Engineer: The surface this nanobody covers is a patch of strands and loops on the flagellar brake protein YcgR from Thauera aminoaromatica, where hydrophobic side chains lie among charged ones.

The target sequence is: MAELSTPSPASPAPLDGGRGDELEKFTLRGARQILQLLQDLITHRGLITAHTGGGHSFMTAVLKVDEERGRVVLDPSPDPQANRRALAAPRLTCVTQLDGIRIQFPLVGLGEGQDKGRPALFAPLPAEMLRLQRREFYRLQVPLAHELSCLLKAEDLARKPVEVSARVIDIGAGGVAVVVPTGAAEFVIGGTLPACRLALPDGEPIELDLEVRNLNRQTQRNGTEQLRVGLRFAALPRAADTRIQRYIFKTERALNAKARGGL

The starting binder is: QVQLVESGGGMVQPGGSLRLSCAASGFTFSSYAMSWVRRAPGKGPEWVSYISPLGGSTSYADSVKGRFTISRDNAKNTLYLQMNSLKPEDTALYYCARDLDYWESGTFDIWGQGTQVTVSS

In silico complex, binder last:
């Protein structure tokens, strides 16, 4: 089996830009704070996934902060094509973790050159860096066998009420993502879906209000079109939160037990 | 226990080639830059070559540029030095070293025992 068979948690993907308001309280913008966090990544030897767009990424590391020139120095990829994609990208979205804290930051203006005779990539210091505890960014990918669904109380094109049973594809502390057939209902970013029902395996469905945060049209391999709808929990009762966290915890333990057995 | 173990040294005639290996254990190899350092008889240590943690950046001392190639296999926790067109001046004990300071040469915290390279007629 190729190295791709080595089990690991899903690689950190960038957090959706449509969640900008929710993430503001975790965003560092002070120059001193940013320098300190970058220095912590250097000291702890953090490995970084740099996303260049189009589904492409490469591994890198912050080698140095050049305070005099106001820039970061990155380890180039040994793959020249990855370096070319990075240099052509309008920005890199860098994602890493430090002691269970997710760190994400943009780099713009990436260039290549040498630092004291050593090839390197350079960019101006980021204007912001995101620091999140695992709970704030983690989304459990729901196993298909669980058949989790959410009954959405939405509207059709004529603004008439419709109920749509949507498959839940991921779930976290702050919301779910679901898929529905294209055209099943009309969704508006920022719109509220009151009194939806989330079906968990153990117990009665949870009644909750959802807010539409993002929409993404997808075409399946068989040509079927569907809509991925990102939904935030608008107000989540404590009992419902407890059930959701219990489901996530139990499912993670079950998936981790299978992964350890496969190692 | 952090360890670096070099191998692949030996005797070779001028113009010959050798490939050195360094097996790393006890630490996350891919998180560290690595260097080769050599010590010729009667002389102090001389930095030879550097490779960045993920292998995208390499550099060489002027005396070995074009003849030596540093590489790493992070999946096997192994550092390499391919030495071609060897000269008598390359005779030395070769060490692999864990490099703590990317931009300042000579900041090494862990060394191997070294492997001897002898180039003579």
């Amino acid at each position: 089996m190729a190295e791709l068979s080595t089990p690991s948690p899903a690689s950190p993907a960038p957090l959706d830009g449509g969640r900008g308001d929710e993430l503001e309280k975790f965003t560092l913008r002070g120059a001193r704070q940013i320098l300190q966090l970058l220095q912590d990544l250097i000291t702890h030897r953090g490995l970084i996934t740099a996303h260049t767009g189009g589904g492409h990424s490469f591994m890198t590391a912050v080698l140095k902060v050049d305070e005099e020139r106001g820039r970061v120095v990155l380890d180039p990829s040994p793959d020249p094509q990855a370096n070319r994609r990075a240099l052509a990208a309008p920005r890199l979205t860098c994602v890493t973790q430090l002691d269970g804290i997710r760190i994400q930051f943009p780099l713009v203006g990436l260039g290549e050159g040498q630092d004291k005779g050593r090839p390197a990539l350079f960019a101006p210091l980021p204007a912001e860096m995101l620091r999140l505890q695992r709970r704030e960014f983690y989304r459990l990918q729901v196993p298909l066998a669980h058949e989790l669904s959410c009954l959405l109380k939405a509207e059709d094109l004529a603004r008439k009420p419709v109920e749509v049973s949507a498959r839940v594809i991921d779930i976290g502390a702050g919301g779910v993502a679901v898929v529905v057939p294209t055209g099943a209902a009309e969704f508006v970013i920022g719109g509220t879906l009151p009194a939806c029902r989330l079906a968990l395996p153990d117990g009665e469905p949870i009644e909750l209000d959802l807010e539409v945060r993002n929409l993404n049209r997808q075409t399946q391999r068989n040509g079927t079109e569907q809509l991925r709808v990102g939904l935030r929990f608008a107000a989540l009762p404590r009992a419902a939160d407890t059930r959701i966290q219990r489901y996530i915890f139990k499912t993670e333990r079950a998936l981790n037990a299978k992964a350890r057995g496969g190692l | 226990q952090v360890q670096l173990v070099e191998s692949g040294g030996g005797m070779v005639q001028p113009g010959g080639s050798l490939r050195l290996s360094c097996a790393a254990s006890g630490f996350t190899f891919s998180s560290y830059a690595m260097s080769w350092v050599r010590r010729a008889p009667g002389k102090g240590p001389e930095w030879v070559s550097y490779i960045s943690p993920l292998g995208g950046s390499t550099s060489y001392a002027d005396s070995v540029k074009g003849r030596f190639t540093i590489s790493r296999d992070n999946a096997k926790n192994t550092l390499y030095l391919q030495m071609n067109s060897l000269k008598p001046e390359d005779t030395a004990l070769y060490y692999c070293a864990r490099d703590l300071d990317y931009w300042e040469s000579g900041t090494f915290d862990i060394w191997g025992q070294g492997t001897q390279v002898t180039v003579s007629s």

How do they meet?

Analyst: The binder's CDR1 lies against target Arg45, CDR2 covers the area around target Leu47, Asp75 and Pro119, and CDR3 reaches target Arg45, Leu63, Lys64 and Arg118. All structures here are computed, and every binding outcome is predicted from them rather than measured. Numbering is sequential along each chain, with no antibody scheme.

Engineer: The first trial pairs L100Q with Y102V. Is that an improvement over our baseline, the starting design?

Analyst: No, it's predicted to be a large step backward. In the baseline's CDR3, Leu100 makes a backbone hydrogen bond to target Arg45, while Tyr102 rests against target Leu63 and Arg118, with a backbone hydrogen bond to the latter. The variant has no reliable placement. Valine may be too small to replace the ring, but either mutation could be responsible.

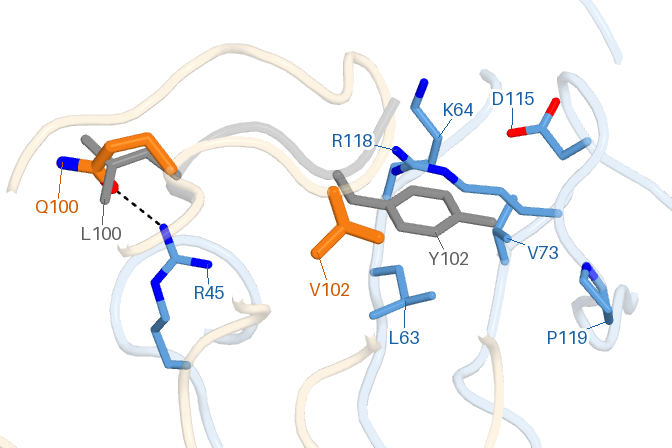
Y102V and L100Q near target Arg45, Leu63 and Arg118, with old side chains gray, new ones orange and target residues blue. The close-ups each come from a single predicted structure, whose polar contacts are dashed; the text goes by what most predictions agree on, which may be fewer bonds.

Engineer: Would Y50T with T107R bind weaker than the baseline, or stronger?

Analyst: Stronger, by prediction, so both carry forward. In CDR2, Tyr50 lies against target Arg118, which the smaller Thr50 only grazes. Binder Ser59 now settles against that arginine, and binder Trp103 gains target Leu63 and Val73 as Tyr102 loses Leu63. Position 107 in CDR3 has no stable contact either way. The repacking may help, but neither mutation is isolated.

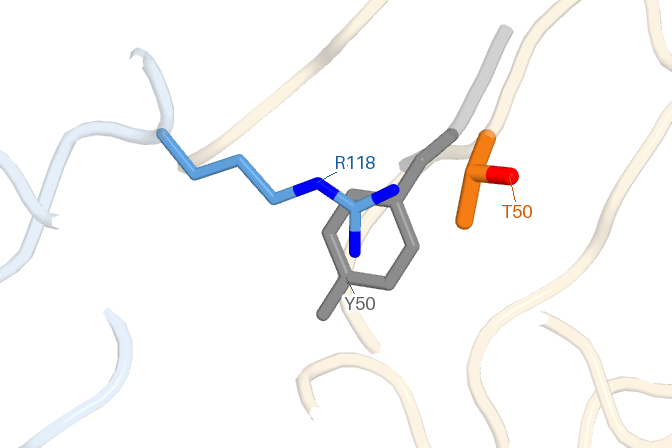
Y50T beside target Arg118.

Engineer: Give me a call on Y32D with W103F: keep, cut, or indifferent?

Analyst: Indifferent; predicted binding is about flat, and the baseline stays. In CDR1, Asp32 keeps the tyrosine's contact with target Arg45 and adds a salt bridge. In CDR3, Phe103 retains most of the tryptophan's neighbors but loses target Ala120. Binder Ser31 gains a hydrogen bond to Arg45 while binder Leu100 loses its own, so gains and losses may cancel.

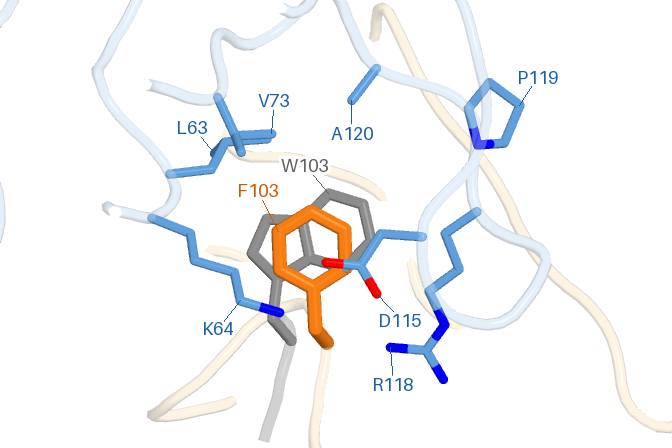
W103F among target Leu63, Lys64, Val73, Asp115, Arg118 and Ala120.

Engineer: Is R107T with F108M an improvement over the baseline?

Analyst: Yes, a predicted improvement. Neither CDR3 position holds a lasting contact with the target before or after, so the contacts don't explain it. The baseline now differs from the start by Y50T and F108M.

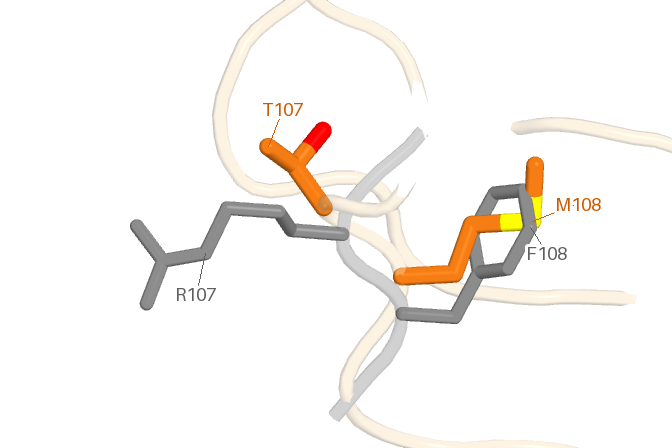
R107T and F108M, with no target residue close enough to draw.

Engineer: Would S31T with E104D bind weaker or stronger?

Analyst: Slightly stronger, the prediction suggests, and both join the baseline. In CDR1, Ser31 touches target Arg45, and Thr31 also reaches target Leu47, plausibly through its extra methyl group. In CDR3, Glu104 has a salt bridge to target Lys116, whereas the shorter Asp104 only brushes that lysine and Lys64. Binder Tyr102 also regains target Leu63. The added packing may just outweigh the lost bridge.

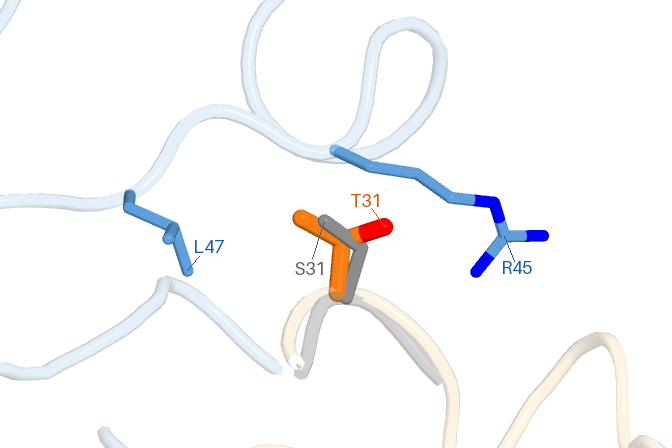
S31T beside target Arg45 and Leu47.

Engineer: What's your call on D101H with M108F: keep, cut, or indifferent?

Analyst: Cut; predicted binding worsens. In CDR3, Asp101 has no stable contact, His101 skims target Arg118, and position 108 stays off the target. Binder Ser59 loses its hydrogen bond and packing with Arg118. Disturbing that arginine's surroundings may be the cost, though the trial doesn't separate the mutations.

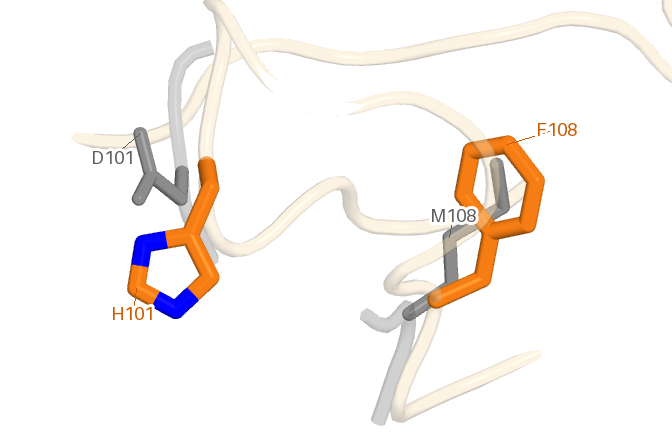
D101H and M108F, with no target residue near enough to show.

Engineer: Does S57Y with M108F improve on the baseline?

Analyst: No, it's a large step backward in predicted binding. Ser57 in CDR2 sits against target Pro119 and hydrogen bonds to its backbone. A tyrosine probably cannot fit where that small hydroxyl does, but the variant has no dependable pose to confirm this, and M108F may contribute.

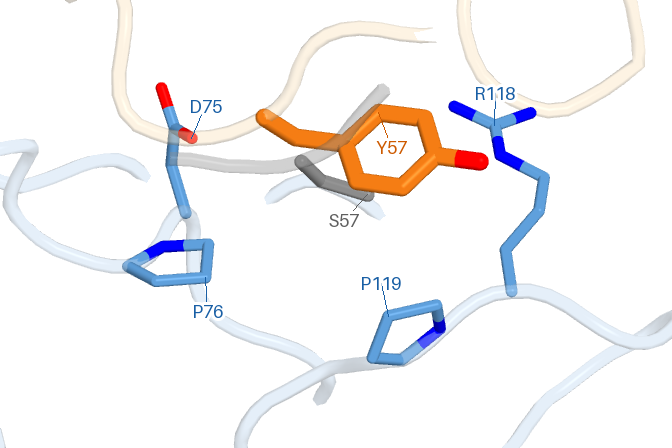
S57Y near target Asp75, Pro76, Arg118 and Pro119.

Engineer: Would T31Y, Y32D, S52Y, L54Q and Y102Q together bind weaker or stronger?

Analyst: Far weaker, by prediction, so the baseline stands. Binder Thr31 and Tyr32 normally cover target Arg45, and binder Tyr102 meets target Leu63 and Arg118. In CDR2, Ser52 and the Leu54 backbone hydrogen bond to target Asp75, while the leucine nestles against target Leu47, Met59 and Thr60. The variant cannot be placed with confidence. Crowding the small positions and making the packing ones polar could both hurt, but no single mutation can be blamed.

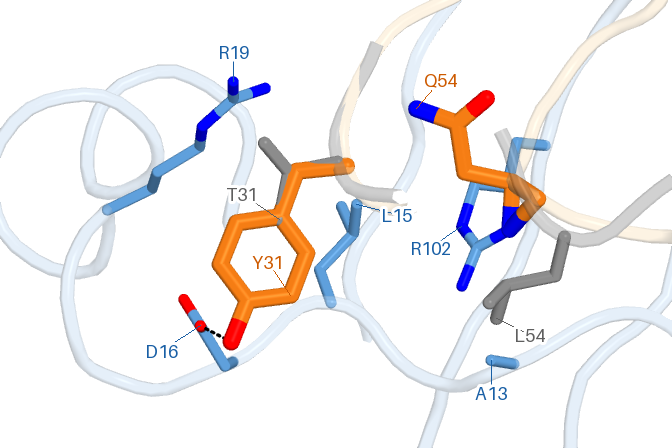
L54Q and T31Y, with the old binder laid onto the new pose, near target Ala13, Leu15, Asp16, Arg19 and Arg102.

Engineer: Give me a call on T50Y, D99E, L100P, T107R and M108F together: keep, cut, or indifferent?

Analyst: Keep; predicted binding improves, and this becomes the baseline. Binder Thr50 and Asp99 have no stable contacts, but the restored Tyr50 lies against target Arg118, and Glu99 in CDR3 forms a salt bridge with it, probably thanks to its longer reach. Pro100 keeps the backbone hydrogen bond to target Arg45 and may stiffen the loop. Positions 107 and 108 remain without a steady partner.

Binder Tyr102 gains target Lys64 and Val73, plus a hydrogen bond to target Asp115. In exchange, target Arg118 loses its hydrogen bonds with binder Ser59 and Tyr102, and its packing with Ser59. The credit belongs to the whole set.

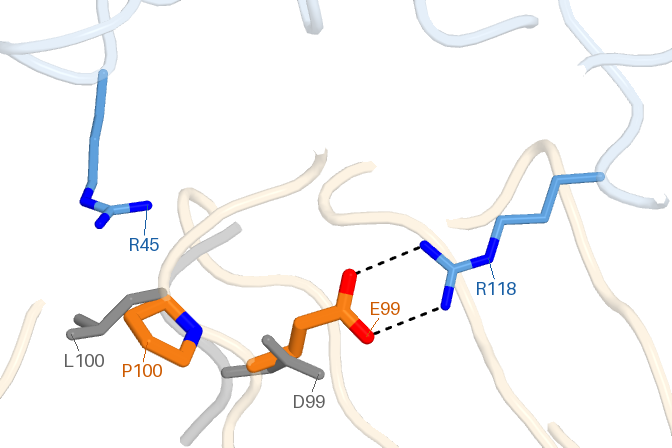
L100P and D99E beside target Arg45 and Arg118.

Engineer: Is Y102F an improvement over that baseline?

Analyst: No, it's a predicted step backward. Phe102 keeps the ring's contacts with target Leu63, Lys64, Val73 and Asp115 and adds Arg118, but it has no hydroxyl to hydrogen bond with Asp115. That loss is the likeliest cause, although other contacts shift too, including binder Ser57 leaving target Pro76. Tyrosine stays.

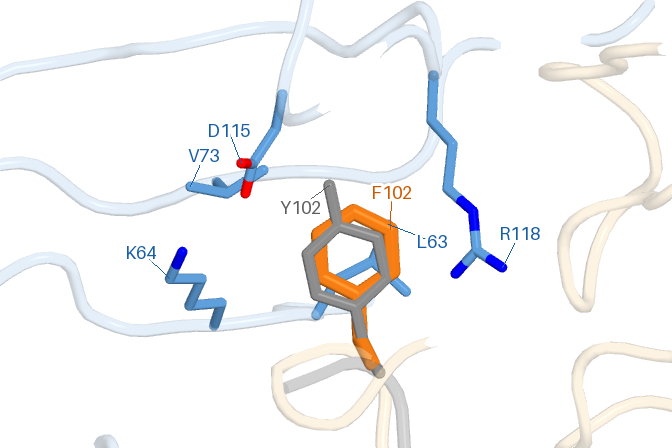
Y102F among target Leu63, Lys64, Val73, Asp115 and Arg118.

Engineer: Would S35H, E99D and P100L together bind weaker or stronger?

Analyst: Much weaker, according to the prediction. Glu99's salt bridge to target Arg118 disappears, and Asp99 only grazes target Arg45, though Leu100 keeps the backbone bond there. In CDR1, His35 just reaches Arg118, where Ser35 has no stable contact. Binder Tyr102 loses target Lys64 and Val73, binder Ser57 loses its packing with target Pro119, and binder Phe27 and Thr28 pick up target Leu4 and Ser5. Those new contacts apparently don't repay the central losses, and nothing carries forward.

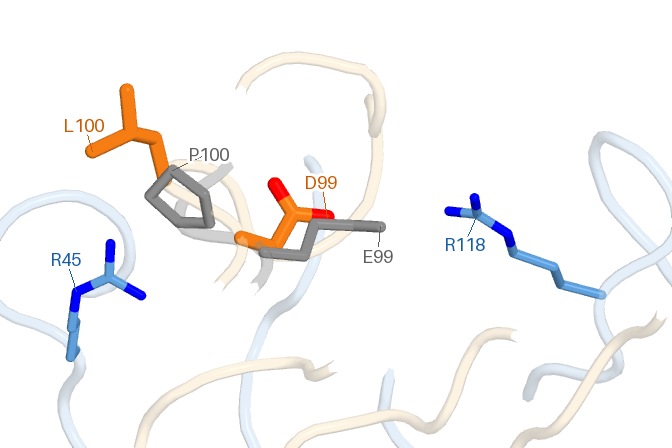
P100L and E99D beside target Arg45 and Arg118.

Engineer: And S30R with E99D and P100L: keep, cut, or indifferent?

Analyst: Cut; computed binding worsens. In CDR1, Arg30 lies against target Leu47, which Ser30 hardly reaches. But Asp99 loses the bridge to target Arg118, and Leu100 retains only a faint touch on target Arg45. Binder Asp101 bridges to Arg118 instead, while binder Arg107 brings a like charge close to it. This trial and the previous one both suggest that undoing Glu99 and Pro100 together is costly.

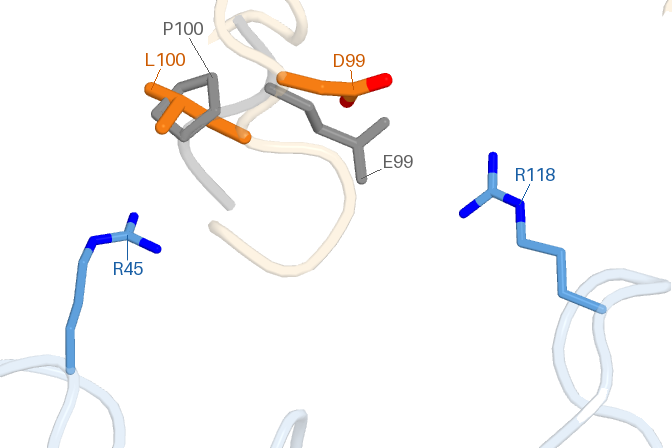
P100L and E99D, shown with target Arg45 and Arg118.

Engineer: Is S59D an improvement over the baseline?

Analyst: No, it's predicted to be far worse, so serine stays. Either residue at this CDR2 position only skims target Gly117 and Arg118, and binder Ser57 loses target Pro76. The contacts don't explain so large a drop. An acid near an arginine might look attractive, but no salt bridge appears.

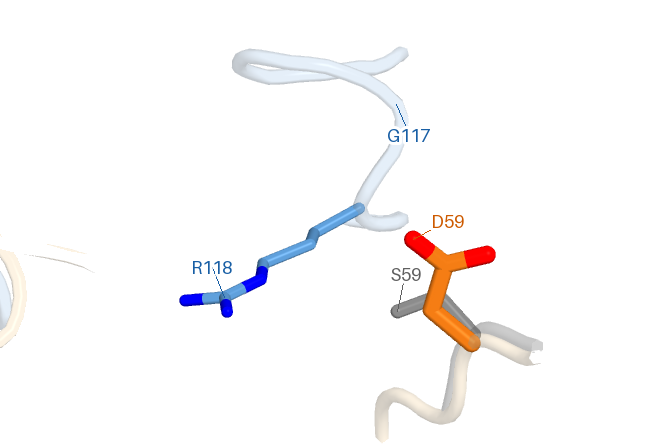
S59D near target Gly117 and Arg118.

Engineer: Would S30R alone bind weaker or stronger?

Analyst: Probably neither; predicted binding is roughly equal, and the baseline stays. Arg30 turns serine's glancing touch on target Leu47 into packing, and binder Leu54 settles against target Asp75, without evident benefit. This suggests that the earlier loss with S30R comes from the accompanying E99D and P100L.

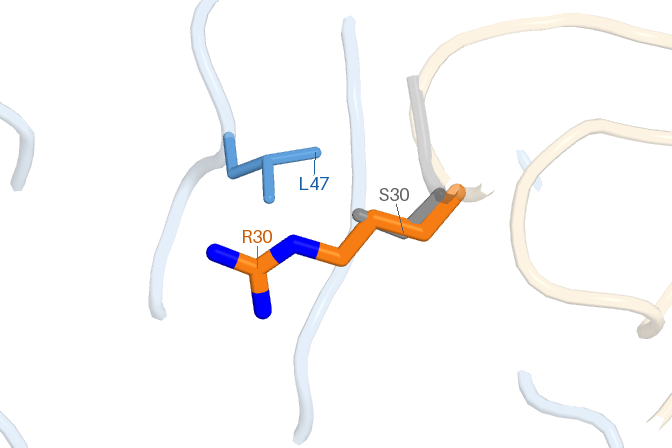
S30R beside target Leu47.

Engineer: Which design is best overall?

Analyst: The one from the ninth trial, which differs from the start by S31T, D99E, L100P, E104D and T107R. It is predicted to bind far better than the start, with a confidently modelled interface.

Its sequence is: QVQLVESGGGMVQPGGSLRLSCAASGFTFSTYAMSWVRRAPGKGPEWVSYISPLGGSTSYADSVKGRFTISRDNAKNTLYLQMNSLKPEDTALYYCAREPDYWDSGRFDIWGQGTQVTVSS

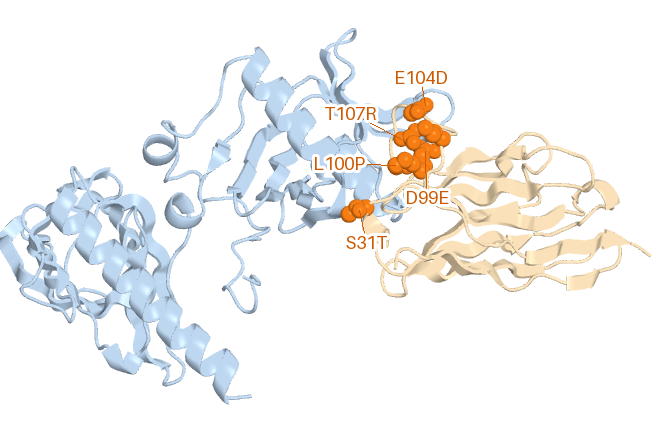
The whole final complex, with the target pale blue, the binder pale orange and side chains that differ from the start as orange spheres.

Engineer: What does this target want from a binder?

Analyst: The predictions favor engaging target Arg45 and Arg118 and covering the hydrophobic surface nearby. Arg45 takes packing from binder Thr31 and Tyr32, with hydrogen bonds from Tyr32 and the Pro100 backbone. Arg118 takes the ring of binder Tyr50 and the long acid of Glu99, although threonine also serves at 50 in earlier baselines, and Glu99 and Pro100 are supported only as a pair.

Binder position 102 favors tyrosine, with its ring on target Leu63, Lys64 and Val73 and its hydroxyl available to Asp115. Binder Trp103 adds packing on target Ile42. In CDR2, the favored design keeps small hydrogen-bonding serines at 52 and 57, and nonpolar Pro53 and Leu54 for packing.

The predictions argue against aspartate at binder position 59, removing the hydroxyl at 102, and reverting 99 and 100 together. Bulky residues at 52 or 57 and a polar one at 54 also look risky, though that evidence comes only from combined mutations.